# An antibody against a Chloroflexota ATP-binding protein

The antibody covers a surface where a short helix leads into the edge of a strand, with other helices and loops along the rim. The target is an ATP-binding protein from Chloroflexota, possibly a single domain of it. All structures and outcomes here come from a predictive model, and real binding may differ.

Target: MSVNDRLVIDSRTEEIVRARDWLAEQAIRAKFSRETVGDLKLALTEAVSNVVCHSYDSEPGHQIILSLSVDDEALILTIRDFGRPFDVSLYQPPDLNKLHEGGYGVFLIHSLMDQVDYDTSSGAGATLTLVKRRSKNPSIGQVGEHT

Starting antibody Fv: VH: QVQLQQSGPGLVKPSGTLSLTCAVSGASKNSLYYWSWVRQSPGRGLEWIGGIYFGRITNYSPSLKSRVTMSVDQPKNQFSLHLTSVTAADTAVYYCARQEGNNSYWGQGTLVTVSS VL: DIQLTQSPSSLSVSVGDRVTITCRASQAIFILLAWYQQKPGKAPKLLLYAASRLQSGVPSRFSGSGSGTDFTLTISSLQPEDFATYYCQHSGFSWFFGGGTKVEIK

The predicted pose of the binder on its target:
């Protein structure tokens, strides 16, 4: 099944719910498992939160462009912003206690996605690309485990 | 496919410096990734030595940090380990590892023996 | 520092047995736990990531569960090739490994 869709949201934390619902609907229609849909929602939440908080300094009124491409091989999500490029080197671990008290940042995105690319070469903002590959179809004997 | 190839001497004299290099092939240019060195001595499990995250951020195991340095040579696609003032306790198999997304790639391992 | 405590340290089991290995983190790590298999003379091989997600090419008899501090690796029906040492691992800016569980065929 092939899907191409786009959602533009404002640079506000409230918009994350709308982005998550949009992504979940498309991933469910593309027949990803509930676990994978959950993983995609978590990765999207961290990615959009980083754009709002760091690329736009929590200033509303800026665009975040979400693009989705789904085929038989993978789901590809891009998050495009026009703010200050996020310097991933600023993801230093200042204190393990802070990591465990809140967001897990780039490590959560990395842990959940098959591929994570970050591109600032456009000269205006950045594009984060997240890839989730489809699981290989189970053998005939494995299809029945949902019973 | 991402592949890691280790190189470096397998024998180091006491008080010397252990130096290993890990080369990567097949890696994407824009991938967010991080490197680690891990060792395994006889009778012990896996011990993390340290890593370099996103080519810039370095963090070392507290027990080894006074003796260890790591570096990335991005033009050569190489990741290096230097461990100074070695003793017999540093005899181990050394692995480099690279994380890209949820994928973990490991070098073949290098047995380094600290002996006269 | 995060400490990962694996139990048991070793198992003696038969082909076809259900094997359960546990890993407890000294503080909550959400789902950021991986399981590795290591055979003698070889590098560790990733089996499961994010506590329960199966790595590509890993047989479905391997499964994982847990969130927070308590995690479990299960082999539903042990095969001869599953004879190995298993490690849990938390990965952030520091890596933490459990002590390992050696699975031996009885």
């Amino acid at each position: 099944m092939s899907v191409n869709d786009r959602l533009v949201i404002d640079s506000r934390t409230e918009e994350i719910v709308r982005a998550r619902d949009w992504l979940a609907e498309q991933a469910i229609r593309a027949k990803f498992s509930r676990e994978t849909v959950g993983d995609l929602k978590l990765a999207l939440t961290e990615a959009v939160s980083n754009v709002v908080c760091h690329s736009y300094d929590s200033e509303p009124g800026h665009q975040i462009i979400l693009s989705l491409s789904v085929d038989d091989e993978a789901l590809i999500l891009t998050i495009r912003d026009f703010g200050r490029p996020f310097d991933v080197s600023l993801y230093q671990p200042p204190d393990l206690n802070k990591l465990h008290e809140g967001g897990y940042g780039v490590f959560l995105i990395h842990s959940l996605m098959d591929q994570v690319d970050y591109d600032t070469s456009s000269g205006a903002g950045a594009t984060l690309t997240l890839v989730k590959r489809r699981s290989k179809n189970p053998s005939i004997g494995q299809v029945g485990e949902h019973t | 496919q991402v592949q890691l190839q280790q190189s470096g001497p397998g024998l180091v004299k006491p008080s010397g410096t252990l130096s290993l290099t890990c080369a990567v092939s097949g890696a994407s240019k824009n991938s967010l990734y991080y490197w680690s060195w891990v060792r395994q001595s006889p009778g012990r499990g896996l011990e993390w030595i340290g890593g370099i995250y996103f080519g810039r951020i370095t963090n070392y195991s507290p027990s080894l940090k006074s003796r260890v340095t790591m570096s990335v040579d991005q033009p050569k696609n190489q990741f290096s380990l230097h461990l100074t003032s070695v003793t017999a306790a540093d005899t181990a198999v050394y692995y480099c590892a690279r994380q890209e997304g949820n994928n973990s790639y490991w070098g073949q391992g290098t047995l380094v023996t600290v002996s006269s | 520092d995060i400490q990962l405590t694996q139990s048991p340290s070793s198992l003696s089991v038969s082909v076809g047995d259900r094997v359960t290995i546990t890993c407890r983190a000294s503080q909550a790590i959400f789902i950021l736990l991986a399981w590795y298999q290591q055979k003698p003379g070889k590098a560790p091989k990733l089996l499961l990531y994010a506590a329960s997600r199966l790595q590509s090419g890993v047989p479905s008899r391997f499964s994982g569960s847990g969130s927070g501090t308590d995690f479990t690796l299960t082999i539903s029906s042990l095969q001869p090739e599953d004879f190995a040492t298993y490690y849990c691992q938390h990965s952030g800016f520091s890596w933490f490994f459990g002590g390992g569980t050696k699975v031996e065929i009885k």

Residues are numbered sequentially along each chain, without antibody numbering conventions. Antibody residues are marked heavy-chain or light-chain; unmarked ones belong to the target.

## The strand edge and neighbouring loops

The first step swaps heavy-chain serine 31 to aspartate and leucine 32 to isoleucine. The serine grazes Val116 and Asp117. The leucine rests against His110, Val116 and Tyr118, and its backbone hydrogen-bonds to His110 and Val116. The variant is predicted to bind much more weakly, with no reliable placement on the target. Aspartate may repel Asp117, or isoleucine's branch may crowd the paired backbones.

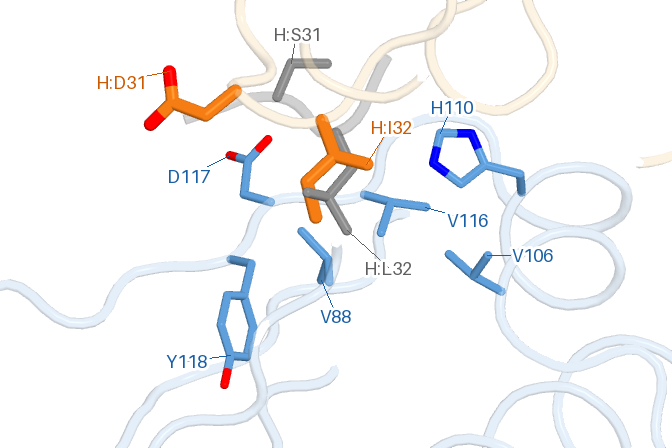
Heavy-chain leucine 32 to isoleucine and serine 31 to aspartate, overlaid on the earlier pose near His110, Val116 and Asp117, with old side chains gray, new ones orange and target residues blue. Each close-up shows one of several predicted models, with close polar atoms joined by dashes; the discussion ignores those that don't recur across predictions.

Next comes heavy-chain isoleucine 57 to serine, where the isoleucine leans on Ser89. The predicted effect is positive, and this becomes the running best. The serine only brushes Val88 and Ser89; a small polar group may suit this spot better than a hydrocarbon.

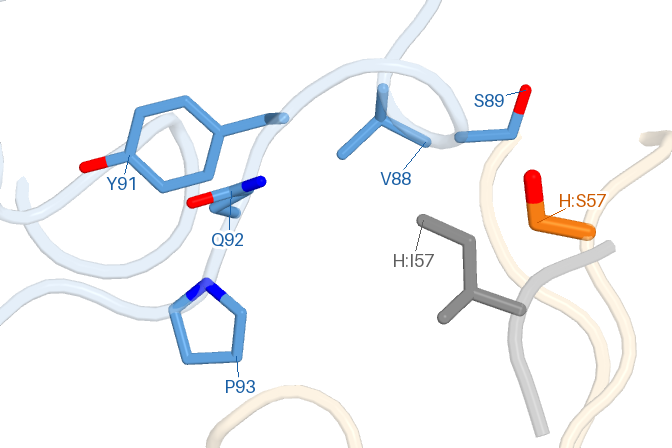
Heavy-chain isoleucine 57 to serine, beside Val88 and Ser89.

Step three pairs heavy-chain asparagine 102 to tryptophan with light-chain alanine 28 to leucine. The asparagine pairs its backbone with His110 and Met113 and also hydrogen-bonds to Asp114, while the alanine touches Leu96. The predicted effect is strongly negative, and no dependable complex emerges. Tryptophan may be too bulky for the helix end, although the leucine could also be responsible.

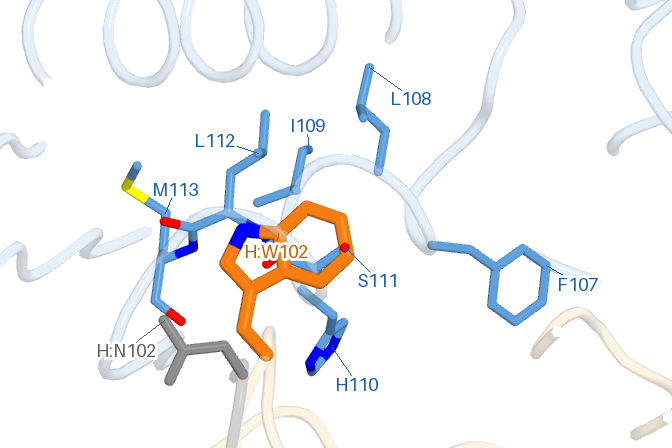
Heavy-chain asparagine 102 to tryptophan, overlaid on the earlier pose near His110, Ser111 and Met113.

Step four swaps heavy-chain asparagine 30 to phenylalanine. The asparagine lies against Asp117 and pairs its backbone with Tyr118. This design is predicted to bind far more weakly, and its position becomes uncertain. A large nonpolar ring probably suits the acidic edge poorly, or disturbs the loop shape needed for pairing.

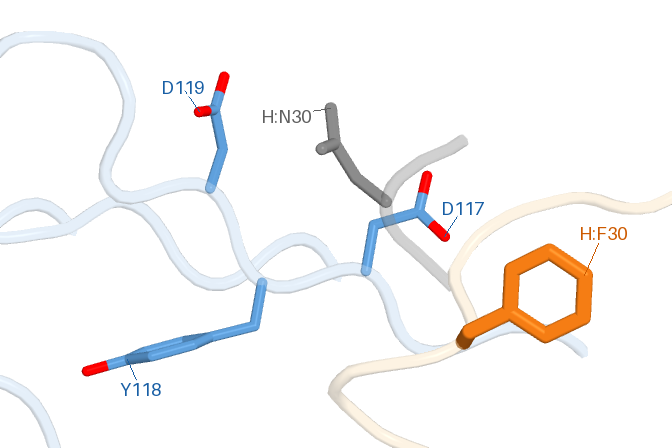
Heavy-chain asparagine 30 to phenylalanine, overlaid on the earlier pose beside Asp117, Tyr118 and Asp119.

## The charged rim and the helix face

Step five combines heavy-chain serine 28 to arginine with light-chain tyrosine 49 to serine. The original serine skims Gln115 and Asp117, and the tyrosine hydrogen-bonds to Lys132. The pair is predicted to bind more tightly, and both swaps join the running best. The arginine lies along Gln115 and forms a salt bridge with Asp117. The new serine hydrogen-bonds to the Ser111 backbone, and light-chain Ala50 and heavy-chain Asn102 settle against that residue. Charge pairing and a closer fit may both help, but their shares cannot be separated.

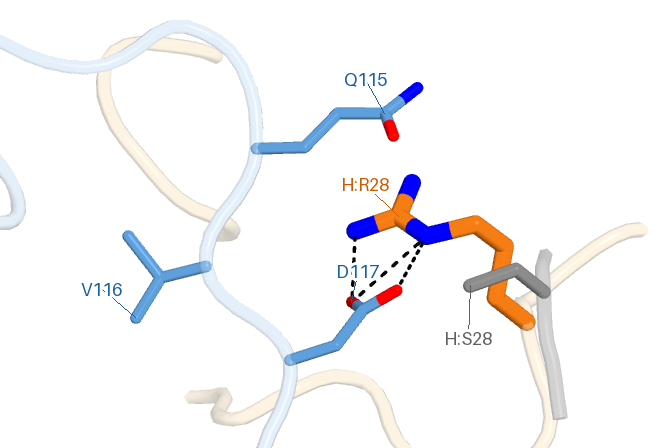
Heavy-chain serine 28 to arginine, beside Gln115 and Asp117.

Light-chain phenylalanine 93 to tryptophan then alters a ring that sits against Phe107. The predicted effect is neutral, so the phenylalanine stays. Tryptophan keeps that contact, reaches Tyr91, Gln92 and Pro93, and hydrogen-bonds to the Gln92 backbone. These additions bring no evident benefit.

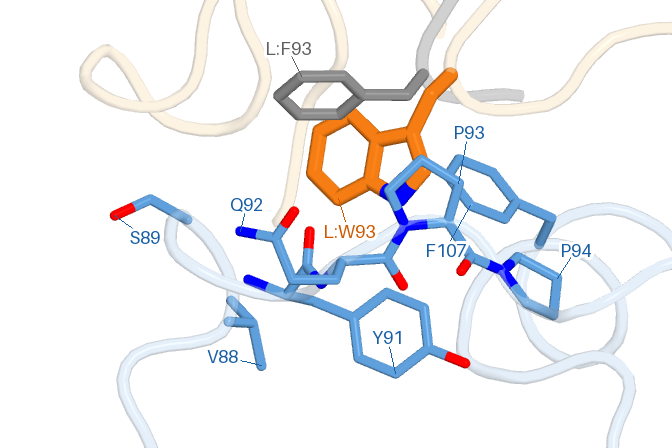
Light-chain phenylalanine 93 to tryptophan, among Tyr91, Gln92, Pro93 and Phe107.

Step seven swaps light-chain leucine 32 to phenylalanine and phenylalanine 93 to methionine, at residues touching Leu108 and Phe107 respectively. The antibody is predicted to bind much more weakly. It shifts, putting the new phenylalanine near Val8 and His62 and the methionine near Phe82 and Ala124. Together the swaps probably spoil the fit to the hydrophobic helix face.

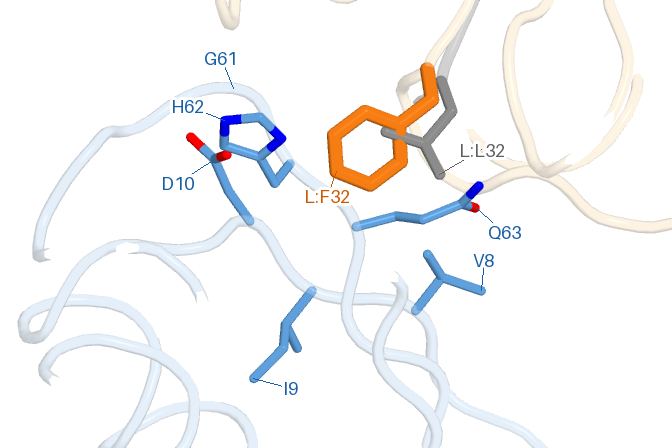
Light-chain leucine 32 to phenylalanine, with the old binder overlaid on the new pose near Val8, Ile9 and His62.

In step eight, heavy-chain glycine 101 to serine adds a side chain where the backbone hydrogen-bonds to His110. Predicted binding is about the same, and the glycine is retained. Serine preserves that bond, touches Asp114, Gln115 and Val116, and bonds to the Asp114 backbone. Heavy-chain Asn103 loses its own bond there, so gains and losses may cancel.

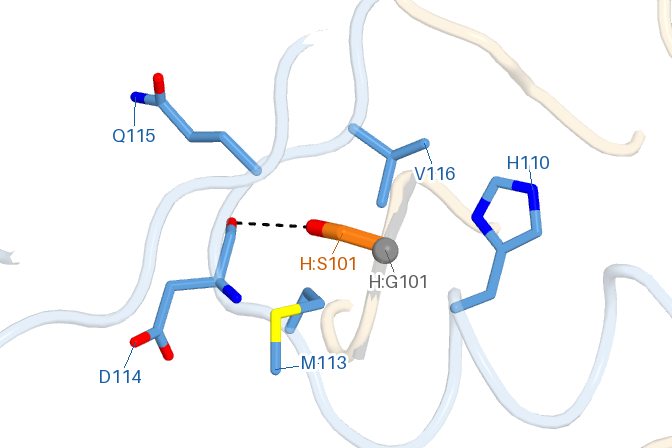
Heavy-chain glycine 101 to serine, near His110, Asp114, Gln115 and Val116.

Step nine is light-chain arginine 53 to asparagine. The arginine rests on Glu35 and forms a salt bridge with Asp39. The predicted effect is negative. Shorter and uncharged, asparagine makes only glancing contacts, suggesting that this acidic patch favors a long, positive side chain.

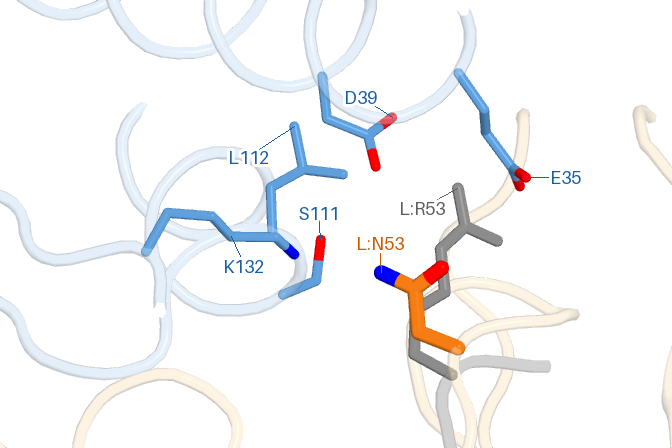
Light-chain arginine 53 to asparagine, near Glu35 and Asp39.

## The helix end and its aromatic flank

Step ten joins heavy-chain glycine 101 to aspartate with light-chain glycine 92 to alanine. The former glycine bonds to His110, and the latter grazes Phe107. The variant is predicted to bind more weakly. Aspartate keeps the His110 bond and adds one to the Val116 backbone, but brings its negative charge close to Asp117. Repulsion is a plausible cause, though the alanine, still just brushing Phe107, cannot be excluded.

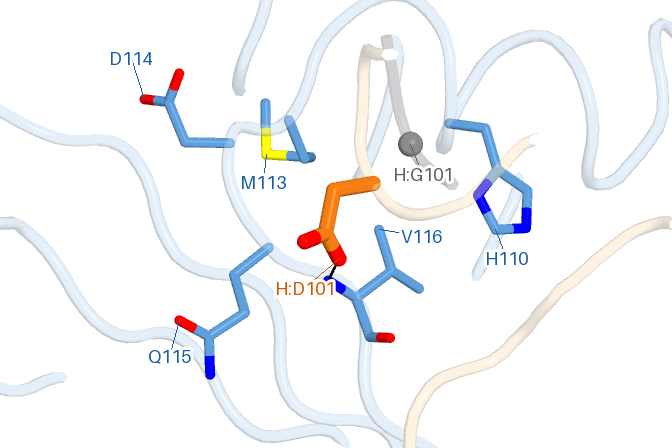
Heavy-chain glycine 101 to aspartate, near His110, Asp114, Gln115 and Val116.

Heavy-chain asparagine 102 to serine follows. Here the asparagine touches Ser111 and Met113 and pairs its backbone with His110 and Met113. The predicted effect is neutral, leaving the running best unchanged. Serine maintains the pairing and adds a bond to the Met113 backbone, so a compact polar residue seems sufficient.

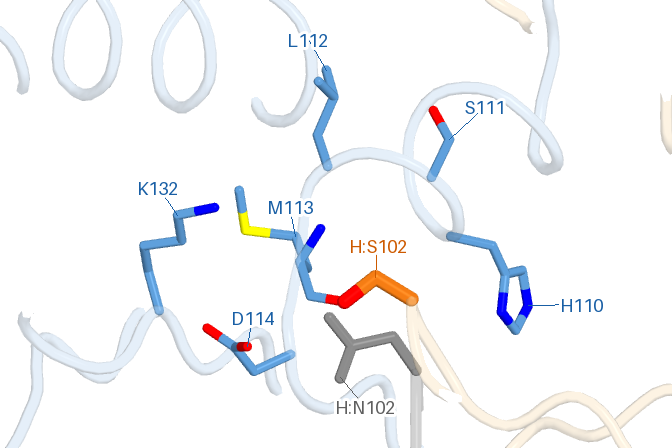
Heavy-chain asparagine 102 to serine, beside His110, Ser111 and Met113.

Step twelve swaps heavy-chain tyrosine 53 to valine and glycine 101 to threonine. The tyrosine spans Val88, Val106 and Phe107, and both residues hydrogen-bond to His110. The predicted effect is strongly negative. Valine retains only Phe107, threonine engages Asp114 and Gln115, and neither bonds to His110. Lost aromatic packing and lost hydrogen bonds could each contribute.

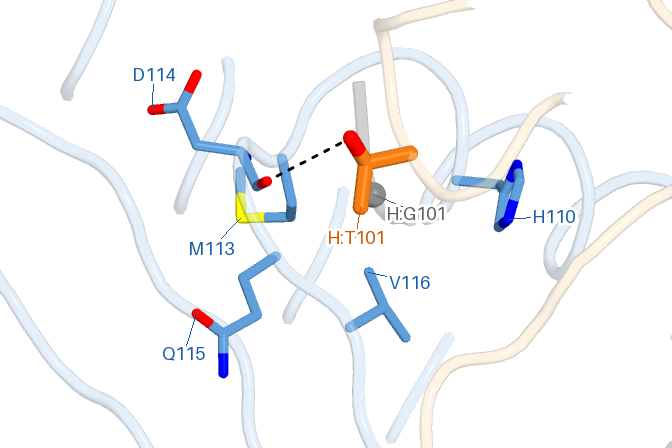
Heavy-chain glycine 101 to threonine, near His110, Asp114 and Gln115.

Light-chain isoleucine 29 to threonine changes a residue with no consistent target contact. The design is predicted to bind about as tightly as the running best, and the swap is set aside. Threonine merely skims Tyr104, probably too lightly to matter.

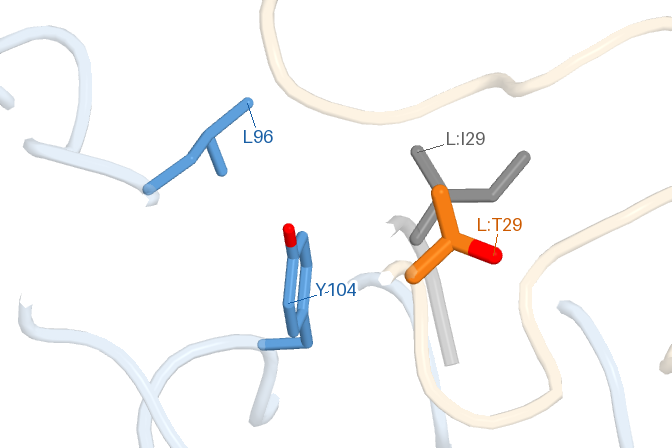
Light-chain isoleucine 29 to threonine, near Leu96 and Tyr104.

Step fourteen is light-chain phenylalanine 30 to tyrosine, at a ring lying against Tyr104 and Leu108. Predicted binding is essentially unchanged, and phenylalanine remains. Tyrosine touches the same partners, and its hydroxyl appears to add little.

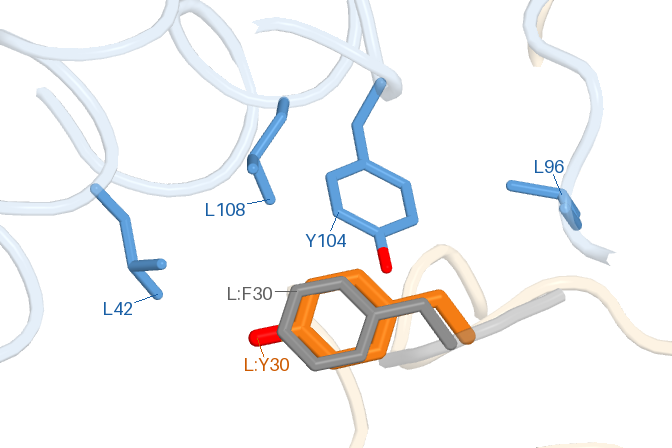
Light-chain phenylalanine 30 to tyrosine, beside Tyr104 and Leu108.

Step fifteen combines heavy-chain asparagine 30 to methionine with light-chain glycine 92 to leucine. The asparagine pairs with the Tyr118 backbone and touches Asp119, while the glycine grazes Phe107. The variant is predicted to bind far more weakly and finds no reliable placement. Methionine may misfit the strand edge, as phenylalanine seems to, or leucine may crowd Phe107.

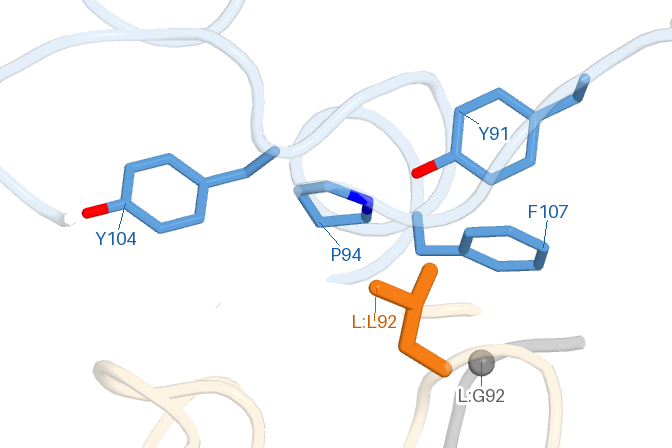
Light-chain glycine 92 to leucine, overlaid on the earlier pose near Tyr104 and Phe107.

## The assembled interface

The best design overall comes from step five and carries heavy-chain Arg28 and Ser57 with light-chain Ser49. It is predicted to bind much more tightly than the start, through a confidently modelled interface in which heavy-chain Ser57 hydrogen-bonds to the Ser89 backbone.

Best design: VH: QVQLQQSGPGLVKPSGTLSLTCAVSGARKNSLYYWSWVRQSPGRGLEWIGGIYFGRSTNYSPSLKSRVTMSVDQPKNQFSLHLTSVTAADTAVYYCARQEGNNSYWGQGTLVTVSS VL: DIQLTQSPSSLSVSVGDRVTITCRASQAIFILLAWYQQKPGKAPKLLLSAASRLQSGVPSRFSGSGSGTDFTLTISSLQPEDFATYYCQHSGFSWFFGGGTKVEIK

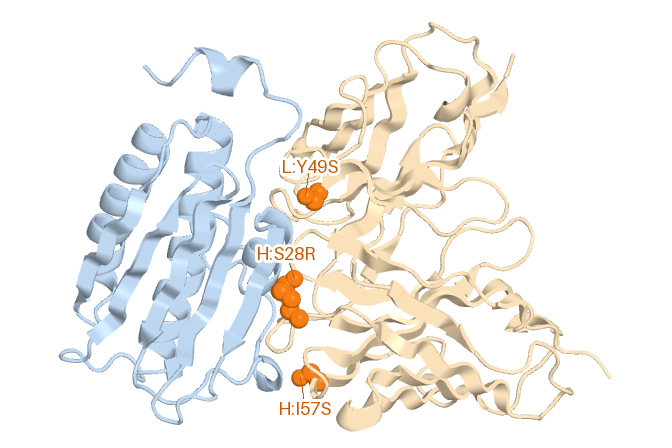
The final complex, with the target pale blue, the antibody pale orange and side chains that differ from the start as orange spheres.

The predictions favor a binder that pairs its backbone with His110, Met113, Val116 and Tyr118, using heavy-chain Asn30, Leu32, glycine or serine at 101, and asparagine or serine at 102. On the hydrophobic face from Tyr104 to Leu108, they favor heavy-chain Tyr53, light-chain Leu32, and aromatic rings at light-chain 30 and 93. The acidic rim suits arginine at light-chain 53 and probably heavy-chain 28, while small polar residues fit heavy-chain 57 and probably light-chain 49.

The clearest things to avoid are a bulky ring at heavy-chain 30 and giving up the arginine beside Asp39. Paired swaps also caution, less firmly, against negative charge near Asp117 and added bulk at heavy-chain 102 or light-chain 32 and 92.